User: The target is the epoxyqueuosine reductase QueH from the Terrabacteria group: MAKVLLHTCCGPCLIYSYEKLTKEGHDVTCFYYNPNIHPFKEYKERLKSVRKCCKELSIPLIVGDYEMEEYFRRVAFHEDERCSICYNLRLEKTAKIAKSENLDAFTTTLTISPYQSIESIKEIGGKVAQEIGVQFLFKDFREGFKESHEKAKEMDLYMQKYCGCLFSEWERYDKRKERKRVKSNMET

The starting design is a 68-residue minibinder: QSPFFDFDSEDGFYDQQYEMLRELFVYRDADRFIEYYRRAAEASGGNERALRMLAFILEFYREFKARQ

Predicted structure:
């Protein structure tokens, strides 16, 4: 049995990851730290979902500071590398909190997503663990992606539509919003 | 416009930063907003969050202009 700090990106991603870790005998505390999520309303909506999930499952939750400025200082002018920078920023903070809380290891819900670079997460988590001096418990949660989202719907959790950052919001919504907005307004 | 800035709430502070960063990095048009935020910070009487926001945004604005 290990005391594990679970970096938690959202409610839908948490459910399967938590269940898998507890079935393996771990004592799980969630850590919400996502300075990459914009705008602040989206950050708060995802946090609300995580709080609801942790309350229903009786999971201890630590909420980190919203360090949006730190995100942009690291990502600005390096946007093509932003996902790796973002993994490092979140995993590094998680490792530091795990150490300060005298926990045995840290891991992340990020590995549930088929849209994340699981190899980058594994590599970065290992480097962070060595630098900080806390074990990285790498877990591949990809097989639970569908199940976790189905359970999230049953719990009426917020279902996120983009990874959360300004640049992913632009890639997903700005072109679509622009077409819909222009079409709708021009017809009036 | 100073009356529309809420520098003391987290919502106001982060919403204003987000809008400027979007104008700078996504729309590539921050010139009008830099002056607007400078005036807002001045009108705030030196509010700590307003000055922090301005300094933060100017950090990226100067480099963005140099790269154009």
């Amino acid at each position: 049995m290990a005391k594990v700090l679970l970096h938690t990106c959202c409610g839908p991603c948490l459910i399967y990851s938590y269940e898998k870790l507890t079935k393996e005998g771990h004592d799980v505390t969630c850590f919400y730290y996502n300075p990459n999520i914009h705008p602040f309303k989206e950050y708060k909506e995802r946090l609300k979902s995580v709080r609801k999930c942790c309350k229903e499952l009786s999971i201890p939750l630590i909420v980190g500071d919203y360090e949006m400025e730190e995100y942009f200082r690291r990502v600005a002018f390096h946007e093509d590398e932003r996902c790796s920078i973002c993994y490092n920023l979140r995993l590094e903070k998680t490792a530091k909190i795990a150490k300060s809380e005298n926990l045995d290891a840290f891991t992340t819900t990020l590995t549930i997503s088929p849209y994340q670079s699981i190899e980058s997460i594994k590599e970065i988590g290992g480097k962070v663990a060595q630098e900080i001096g806390v074990q990285f418990l790498f877990k591949d949660f990809r097989e639970g992606f569908k199940e976790s989202h189905e359970k999230a719907k049953e719990m009426d959790l917020y279902m996120q539509k983009y990874c959360g950052c300004l640049f992913s919001e632009w890639e997903r919504y700005d072109k679509r919003k622009e077409r819909k907005r222009v079409k709708s307004n021009m017809e009036t | 416009q100073s009356p529309f800035f809420d520098f003391d709430s987290e919502d106001g502070f982060y919403d204003q930063q987000y809008e400027m960063l979007r104008e700078l990095f996504v729309y590539r048009d921050a010139d009008r907003f830099i002056e607007y935020y400078r005036r807002a910070a001045e009108a705030s009487g030196g509010n700590e969050r307003a000055l922090r926001m301005l300094a933060f945004i100017l950090e990226f604005y100067r480099e963005f202009k140099a790269r154009q």

How does it sit?

Model: Every structure and binding outcome here is a computational prediction, not an assay result. Along the binder's helix 1, E10, D11 and Y14 meet target F40, Y18 hydrogen-bonds to target E169, L21 touches target F72, and F25, V26 and Y27 cover a patch including target F77, L166, F167 and W170. On helix 3, F56 and F60 lie across target E69, F72 and R73, flanked by salt bridges, while E63, F64 and R67 gather around target F77.

User: What is expected from Y to K at binder position 27?

Model: Binding is likely comparable to the starting design, our incumbent. Y27 rests against target W170, while lysine finds no lasting partner. That ring contact seems dispensable, but the substitution is not kept.

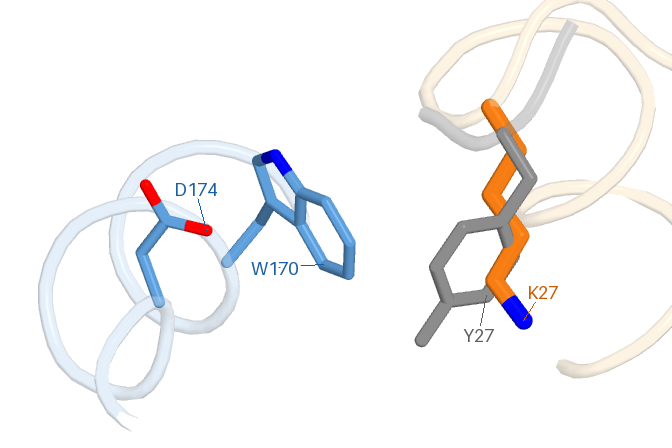
Y to K at position 27 near target W170 and D174, with the old side chain gray, the new one orange and target residues blue. Here and below, any dashes link polar atoms that lie close in one sampled model; the text goes by what most predictions agree on, which may be fewer bonds.

User: Is F to Q at position 56 bad news for binding?

Model: Yes, predicted binding is worse. F56 lies against target E69 and R73, and with glutamine the binder has no reliable placement. A flat ring probably covers the nonpolar stems of those charged residues better than an amide can.

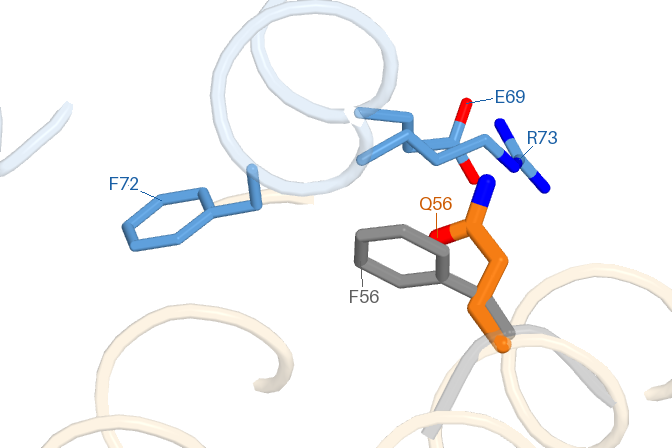
F to Q at position 56, overlaid on the earlier pose, with target E69, F72 and R73.

User: Are F to T at position 13, L to T at 21 and R to H at 67 likely to be harmful together?

Model: Yes, likely very harmful. In the incumbent, F13 grazes target E69, L21 meets target F72 and R67 meets target F77. The variant's pose is uncertain. Threonines favor helices less and might unsettle helix 1, but no single substitution can be blamed.

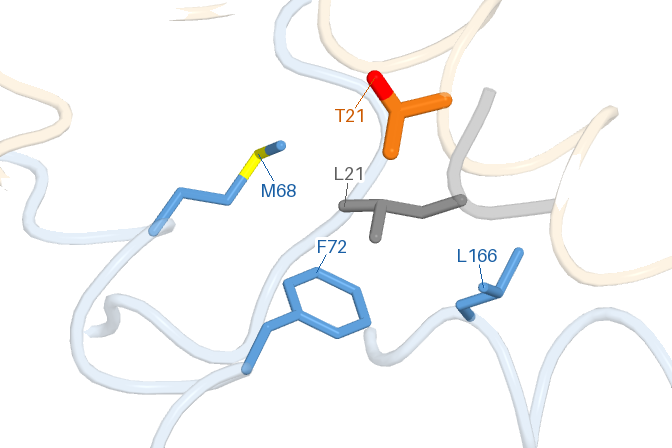
L to T at position 21, overlaid on the earlier pose, with target M68, F72 and L166.

User: How does L to A at position 21 compare?

Model: Binding is likely improved, and this variant becomes the incumbent. Alanine still touches target F72, and binder F25 and F56 now reach that ring too, although F56 loses target R73. The smaller side chain apparently makes room for its aromatic neighbors to close around F72.

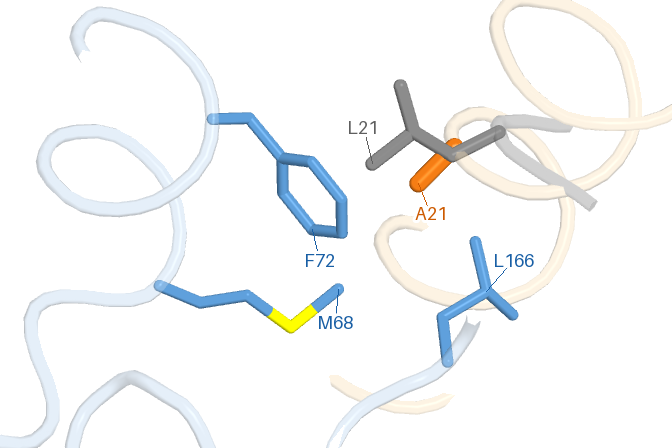
L to A at position 21, with target M68, F72 and L166.

User: Is V to L at position 26 bad news?

Model: Neither good nor bad, by prediction, so valine stays. Both side chains touch target L166, F167 and W170. This hydrophobic patch seems to accommodate the extra carbon without rewarding it.

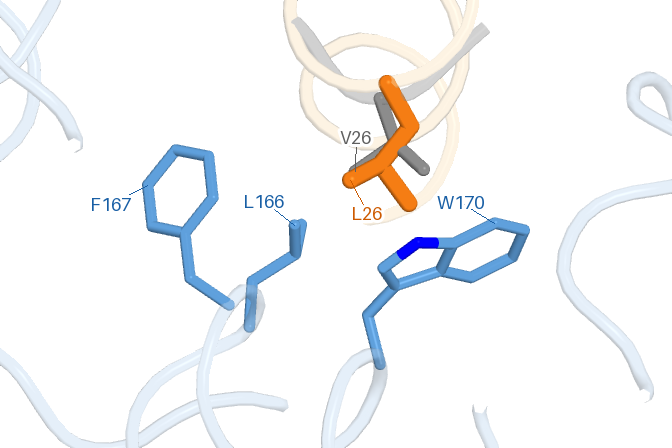
V to L at position 26, the old binder overlaid on the new pose, with target L166, F167 and W170.

User: Would A to L at position 21, F to H at 25 and F to D at 60 do harm?

Model: Yes, predicted binding falls sharply. All three original residues touch target F72, and F25 and F60 also cover target A76. No dependable pose remains. Restoring leucine undoes the earlier gain, and putting polar or charged groups against this nonpolar surface plausibly adds to the cost.

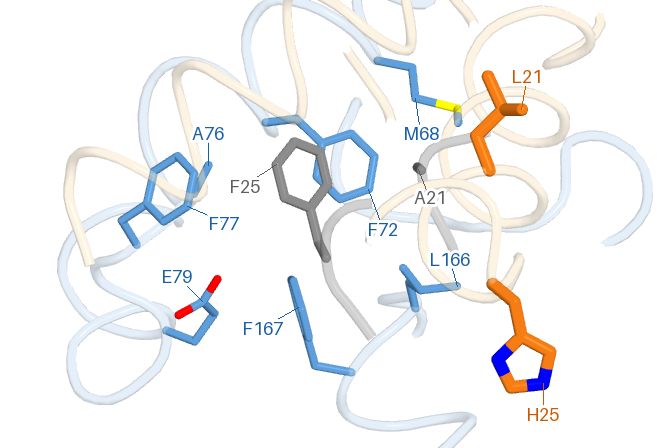
F to H at position 25 and A to L at 21, overlaid on the earlier pose, near target F72, A76 and F167.

User: What is expected from F to Q at position 56, now with A21 in place?

Model: Binding is likely far weaker than the incumbent's. Here F56 touches target E69 and F72, and glutamine again leaves the placement unresolved. Losing in both backgrounds, this lone substitution argues that the ring matters in its own right.

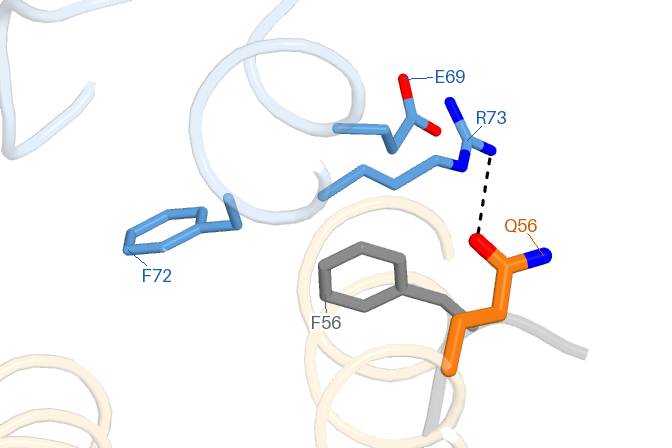
F to Q at position 56, with target E69, F72 and R73.

User: Is R to Y at position 52 bad news?

Model: Yes, the prediction is worse. R52 forms a salt bridge with target E69; tyrosine keeps touching it but cannot pair with its charge. Binder F56 also loses target F72, so the cost may be partly electrostatic and partly disturbed packing.

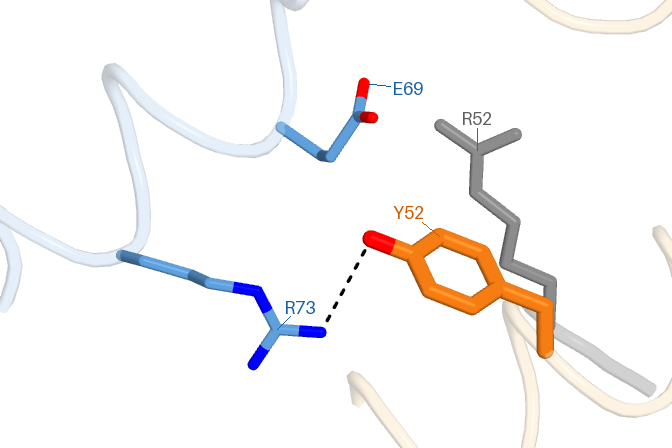
R to Y at position 52, the old binder overlaid on the new pose, with target E69 and R73.

User: Are V to I at position 26 and K to L at 65 likely to hurt?

Model: No, they are likely beneficial, and both enter the incumbent. I26 keeps valine's partners, target L166, F167 and W170, while neither residue at 65 holds a target contact. Binder F56 regains target R73 and F60 reaches target F77, though Q17 and R52 lose contacts with target E69. Isoleucine may fill the patch better, or leucine may steady helix 3; their shares cannot be separated.

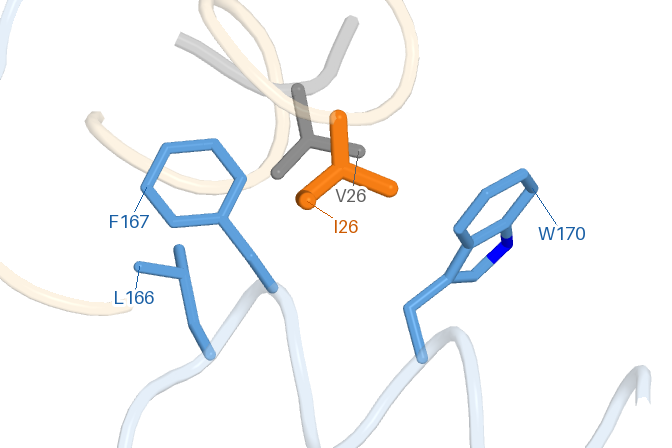
V to I at position 26, with target L166, F167 and W170.

User: How do Y to A at position 14 and E to F at 63 fare?

Model: Predicted binding is greatly impaired. Y14 spans target F40, Y66 and M68, and E63 borders target F77. The variant has no trustworthy pose. Alanine presumably leaves tyrosine's broad patch uncovered, though the new ring at 63 could also interfere.

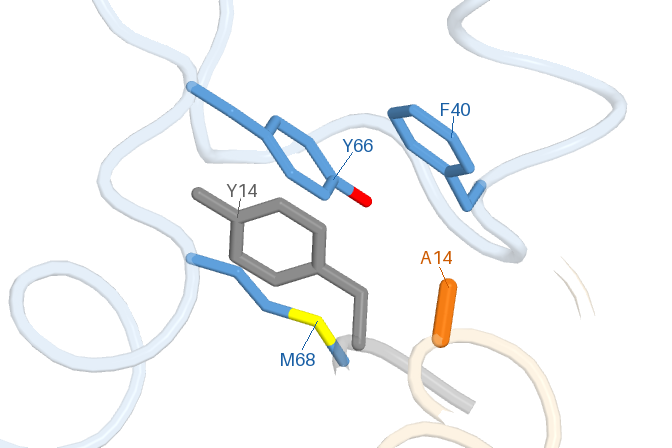
Y to A at position 14, with target F40, Y66 and M68.

User: Are F to S at position 25 and M to R at 53 bad news?

Model: Yes, very bad in the prediction. F25 nestles among target F72, A76, F77 and F167, whereas M53 only brushes target E69. The variant's position is unclear. Serine cannot fill that hydrophobic space, making it the likelier cause, but arginine may contribute.

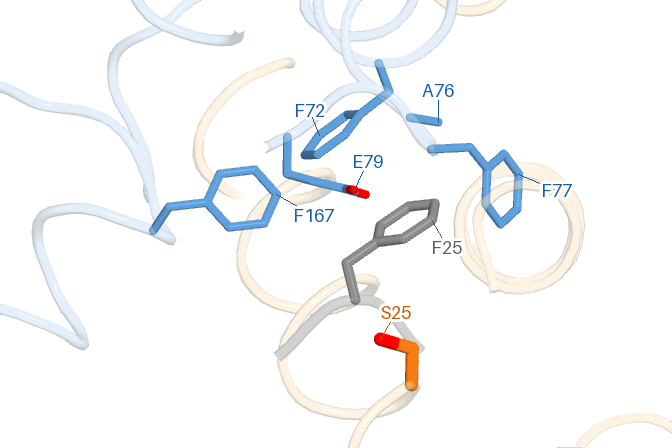
F to S at position 25, overlaid on the earlier pose, near target F72, A76, F77 and F167.

User: Would Y to W at position 14, R to N at 28 and F to H at 56 be harmful?

Model: Yes, likely severely so. Y14 covers the target F40 patch, R28 skims target E79, and F56 lies on target E69 and R73. No convincing arrangement emerges for the variant. Tryptophan may be too bulky or histidine too polar, despite both being aromatic.

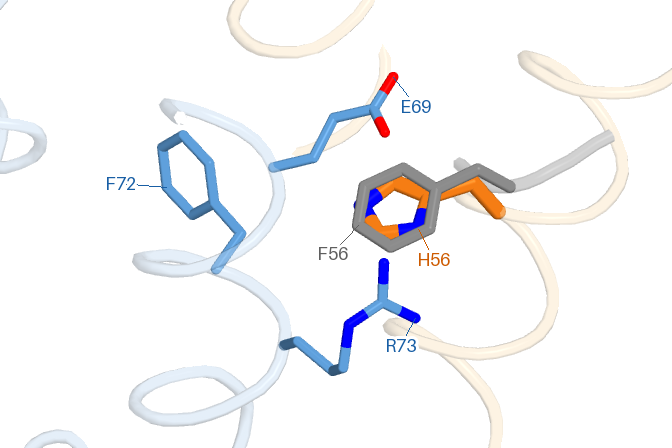
F to H at position 56, overlaid on the earlier pose, with target E69, F72 and R73.

User: What is the outlook for Y to I at position 14 with E to D at 63?

Model: Binding is likely much weaker. Yet I14 still touches target F40, Y66 and M68, and D63 still touches target F77. Binder E10 loses target F40 and F56 loses target R73, while Q17 and Y27 gain contacts. These exchanges hardly explain the drop; the shorter side chains may cover the same partners less fully.

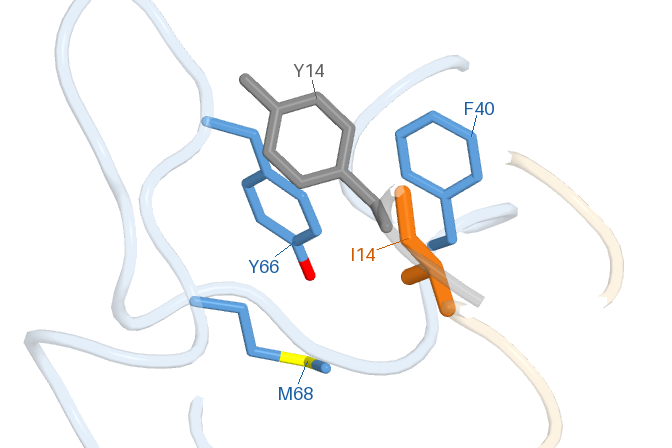
Y to I at position 14, with target F40, Y66 and M68.

User: Are Y to R at position 18, F to N at 56 and F to M at 64 bad news?

Model: Yes, modelled binding is far worse. Y18 lies against target H38, P39 and L166 and hydrogen-bonds to target E169; F56 covers target E69 and R73, and F64 meets target F77. Without these rings, the pose is uncertain. Asparagine at 56 echoes the glutamine results, though it is not isolated here.

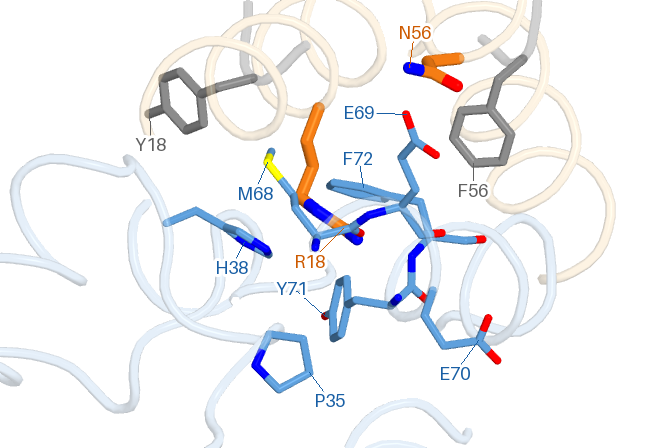
Y to R at position 18 and F to N at 56, overlaid on the earlier pose, near target H38, E69 and F72.

User: Are D to E at position 11, F to M at 25 and R to K at 67 likely to do harm?

Model: Yes, a large loss is expected. E11 keeps the salt bridge to target K44 and adds target F40, and K67 stays on target F77. M25 retains phenylalanine's other partners but misses F77, and binder F60 loses target R73. A flexible chain may be a poor replacement for a ring among these aromatics, though that remains an inference.

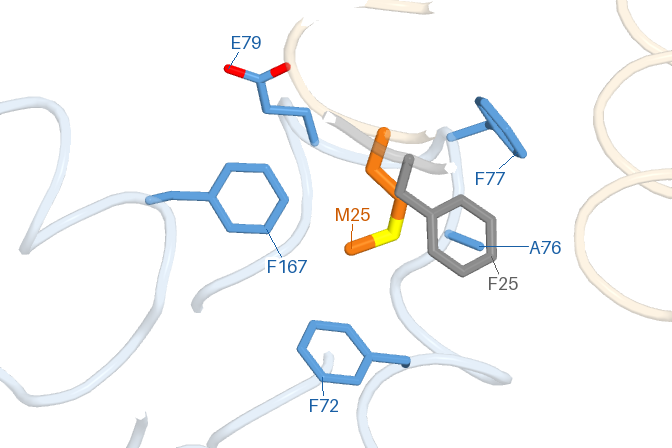
F to M at position 25, near target F72, A76, F77 and F167.

User: What about Y to H at position 18, F to Y at 56 and F to H at 64?

Model: Binding is likely much impaired. H18 keeps tyrosine's packing but lacks the hydrogen bond to target E169. Y56 holds target E69 but not R73. H64 still touches target F77, which binder F25 and F60 both lose. Retaining rings seems insufficient when their reach and polarity change.

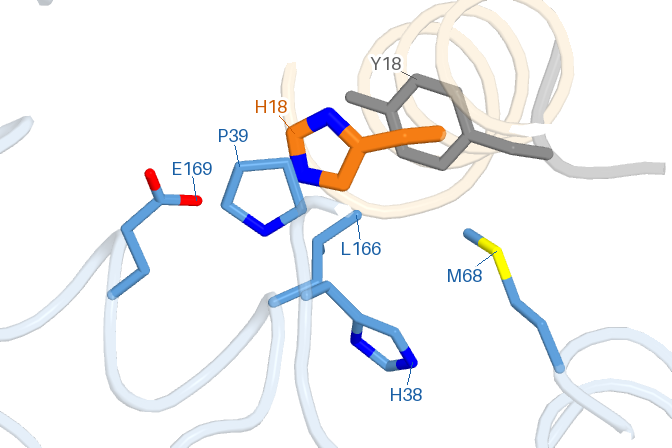
Y to H at position 18, near target H38, P39, L166 and E169.

User: Are E to T at position 10 and I to L at 26 bad news?

Model: Yes, predicted binding drops steeply. T10 still meets target F40, and L26 keeps target L166, F167 and W170. Binder Y14 loses target M68 and F25 loses target F77, while salt bridges form to target E69 and R73. The cause is unclear, especially as leucine earlier matched valine, but the new polar contacts evidently do not compensate.

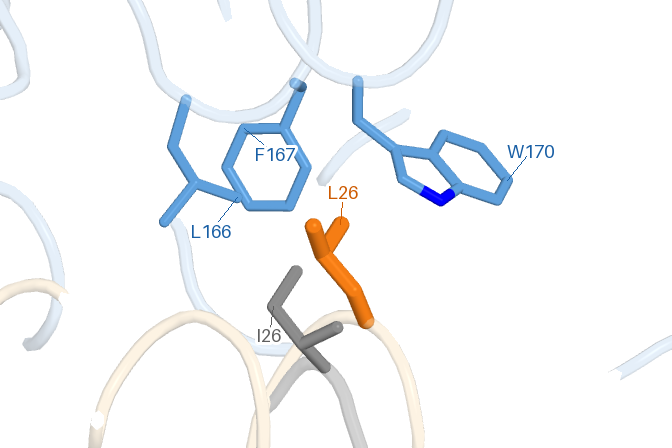
I to L at position 26, with target L166, F167 and W170.

User: Would D to E at position 11, Q to I at 17 and E to Y at 23 be harmful?

Model: No, they are likely beneficial, and all three are kept. Position 11 trades its salt bridge with target K44 for contact with target F40. I17 touches target M68 as glutamine does, perhaps suiting that nonpolar partner better. Position 23 has no stable target contact either way. Credit belongs to the set, particularly as E11 also appears in a losing variant.

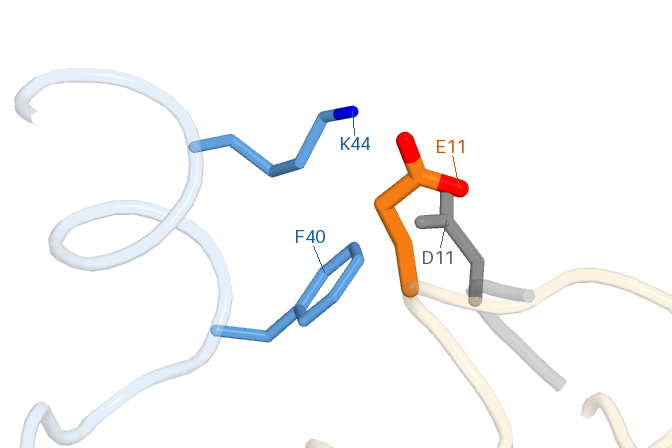
D to E at position 11, with target F40 and K44.

User: Which design is best overall, and what does this target want?

Model: The best carries E11, I17, A21, Y23, I26 and L65, and is predicted to bind far better than the start, with a confidently modelled interface: QSPFFDFDSEEGFYDQIYEMARYLFIYRDADRFIEYYRRAAEASGGNERALRMLAFILEFYREFLARQ

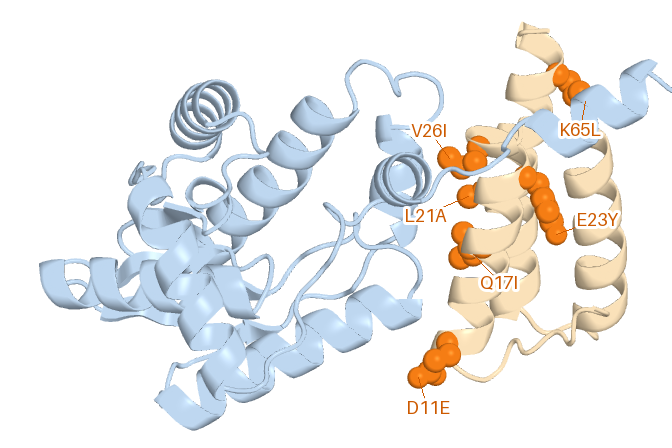
The final complex, with the target pale blue, the binder pale orange and side chains that differ from the start as orange spheres.

The predictions favor a largely hydrophobic, aromatic binder face. Phenylalanines at 25, 56 and 60 surround target F72, with small alanine at 21 apparently leaving them room. Y14 covers target F40, Y66 and M68, and Y18 combines packing with a hydrogen bond to target E169. Isoleucines sit at 17, against target M68, and at 26, against target L166, F167 and W170. At the edges, E10 and E11 meet target F40, while E63, F64 and R67 border target F77.

The evidence is cleanest for A21 and F56, with the other preferences resting mostly on combined substitutions. The predictions argue against leucine at 21, tyrosine in place of R52, and smaller or more polar replacements for the central rings, even when those still touch the same target residues.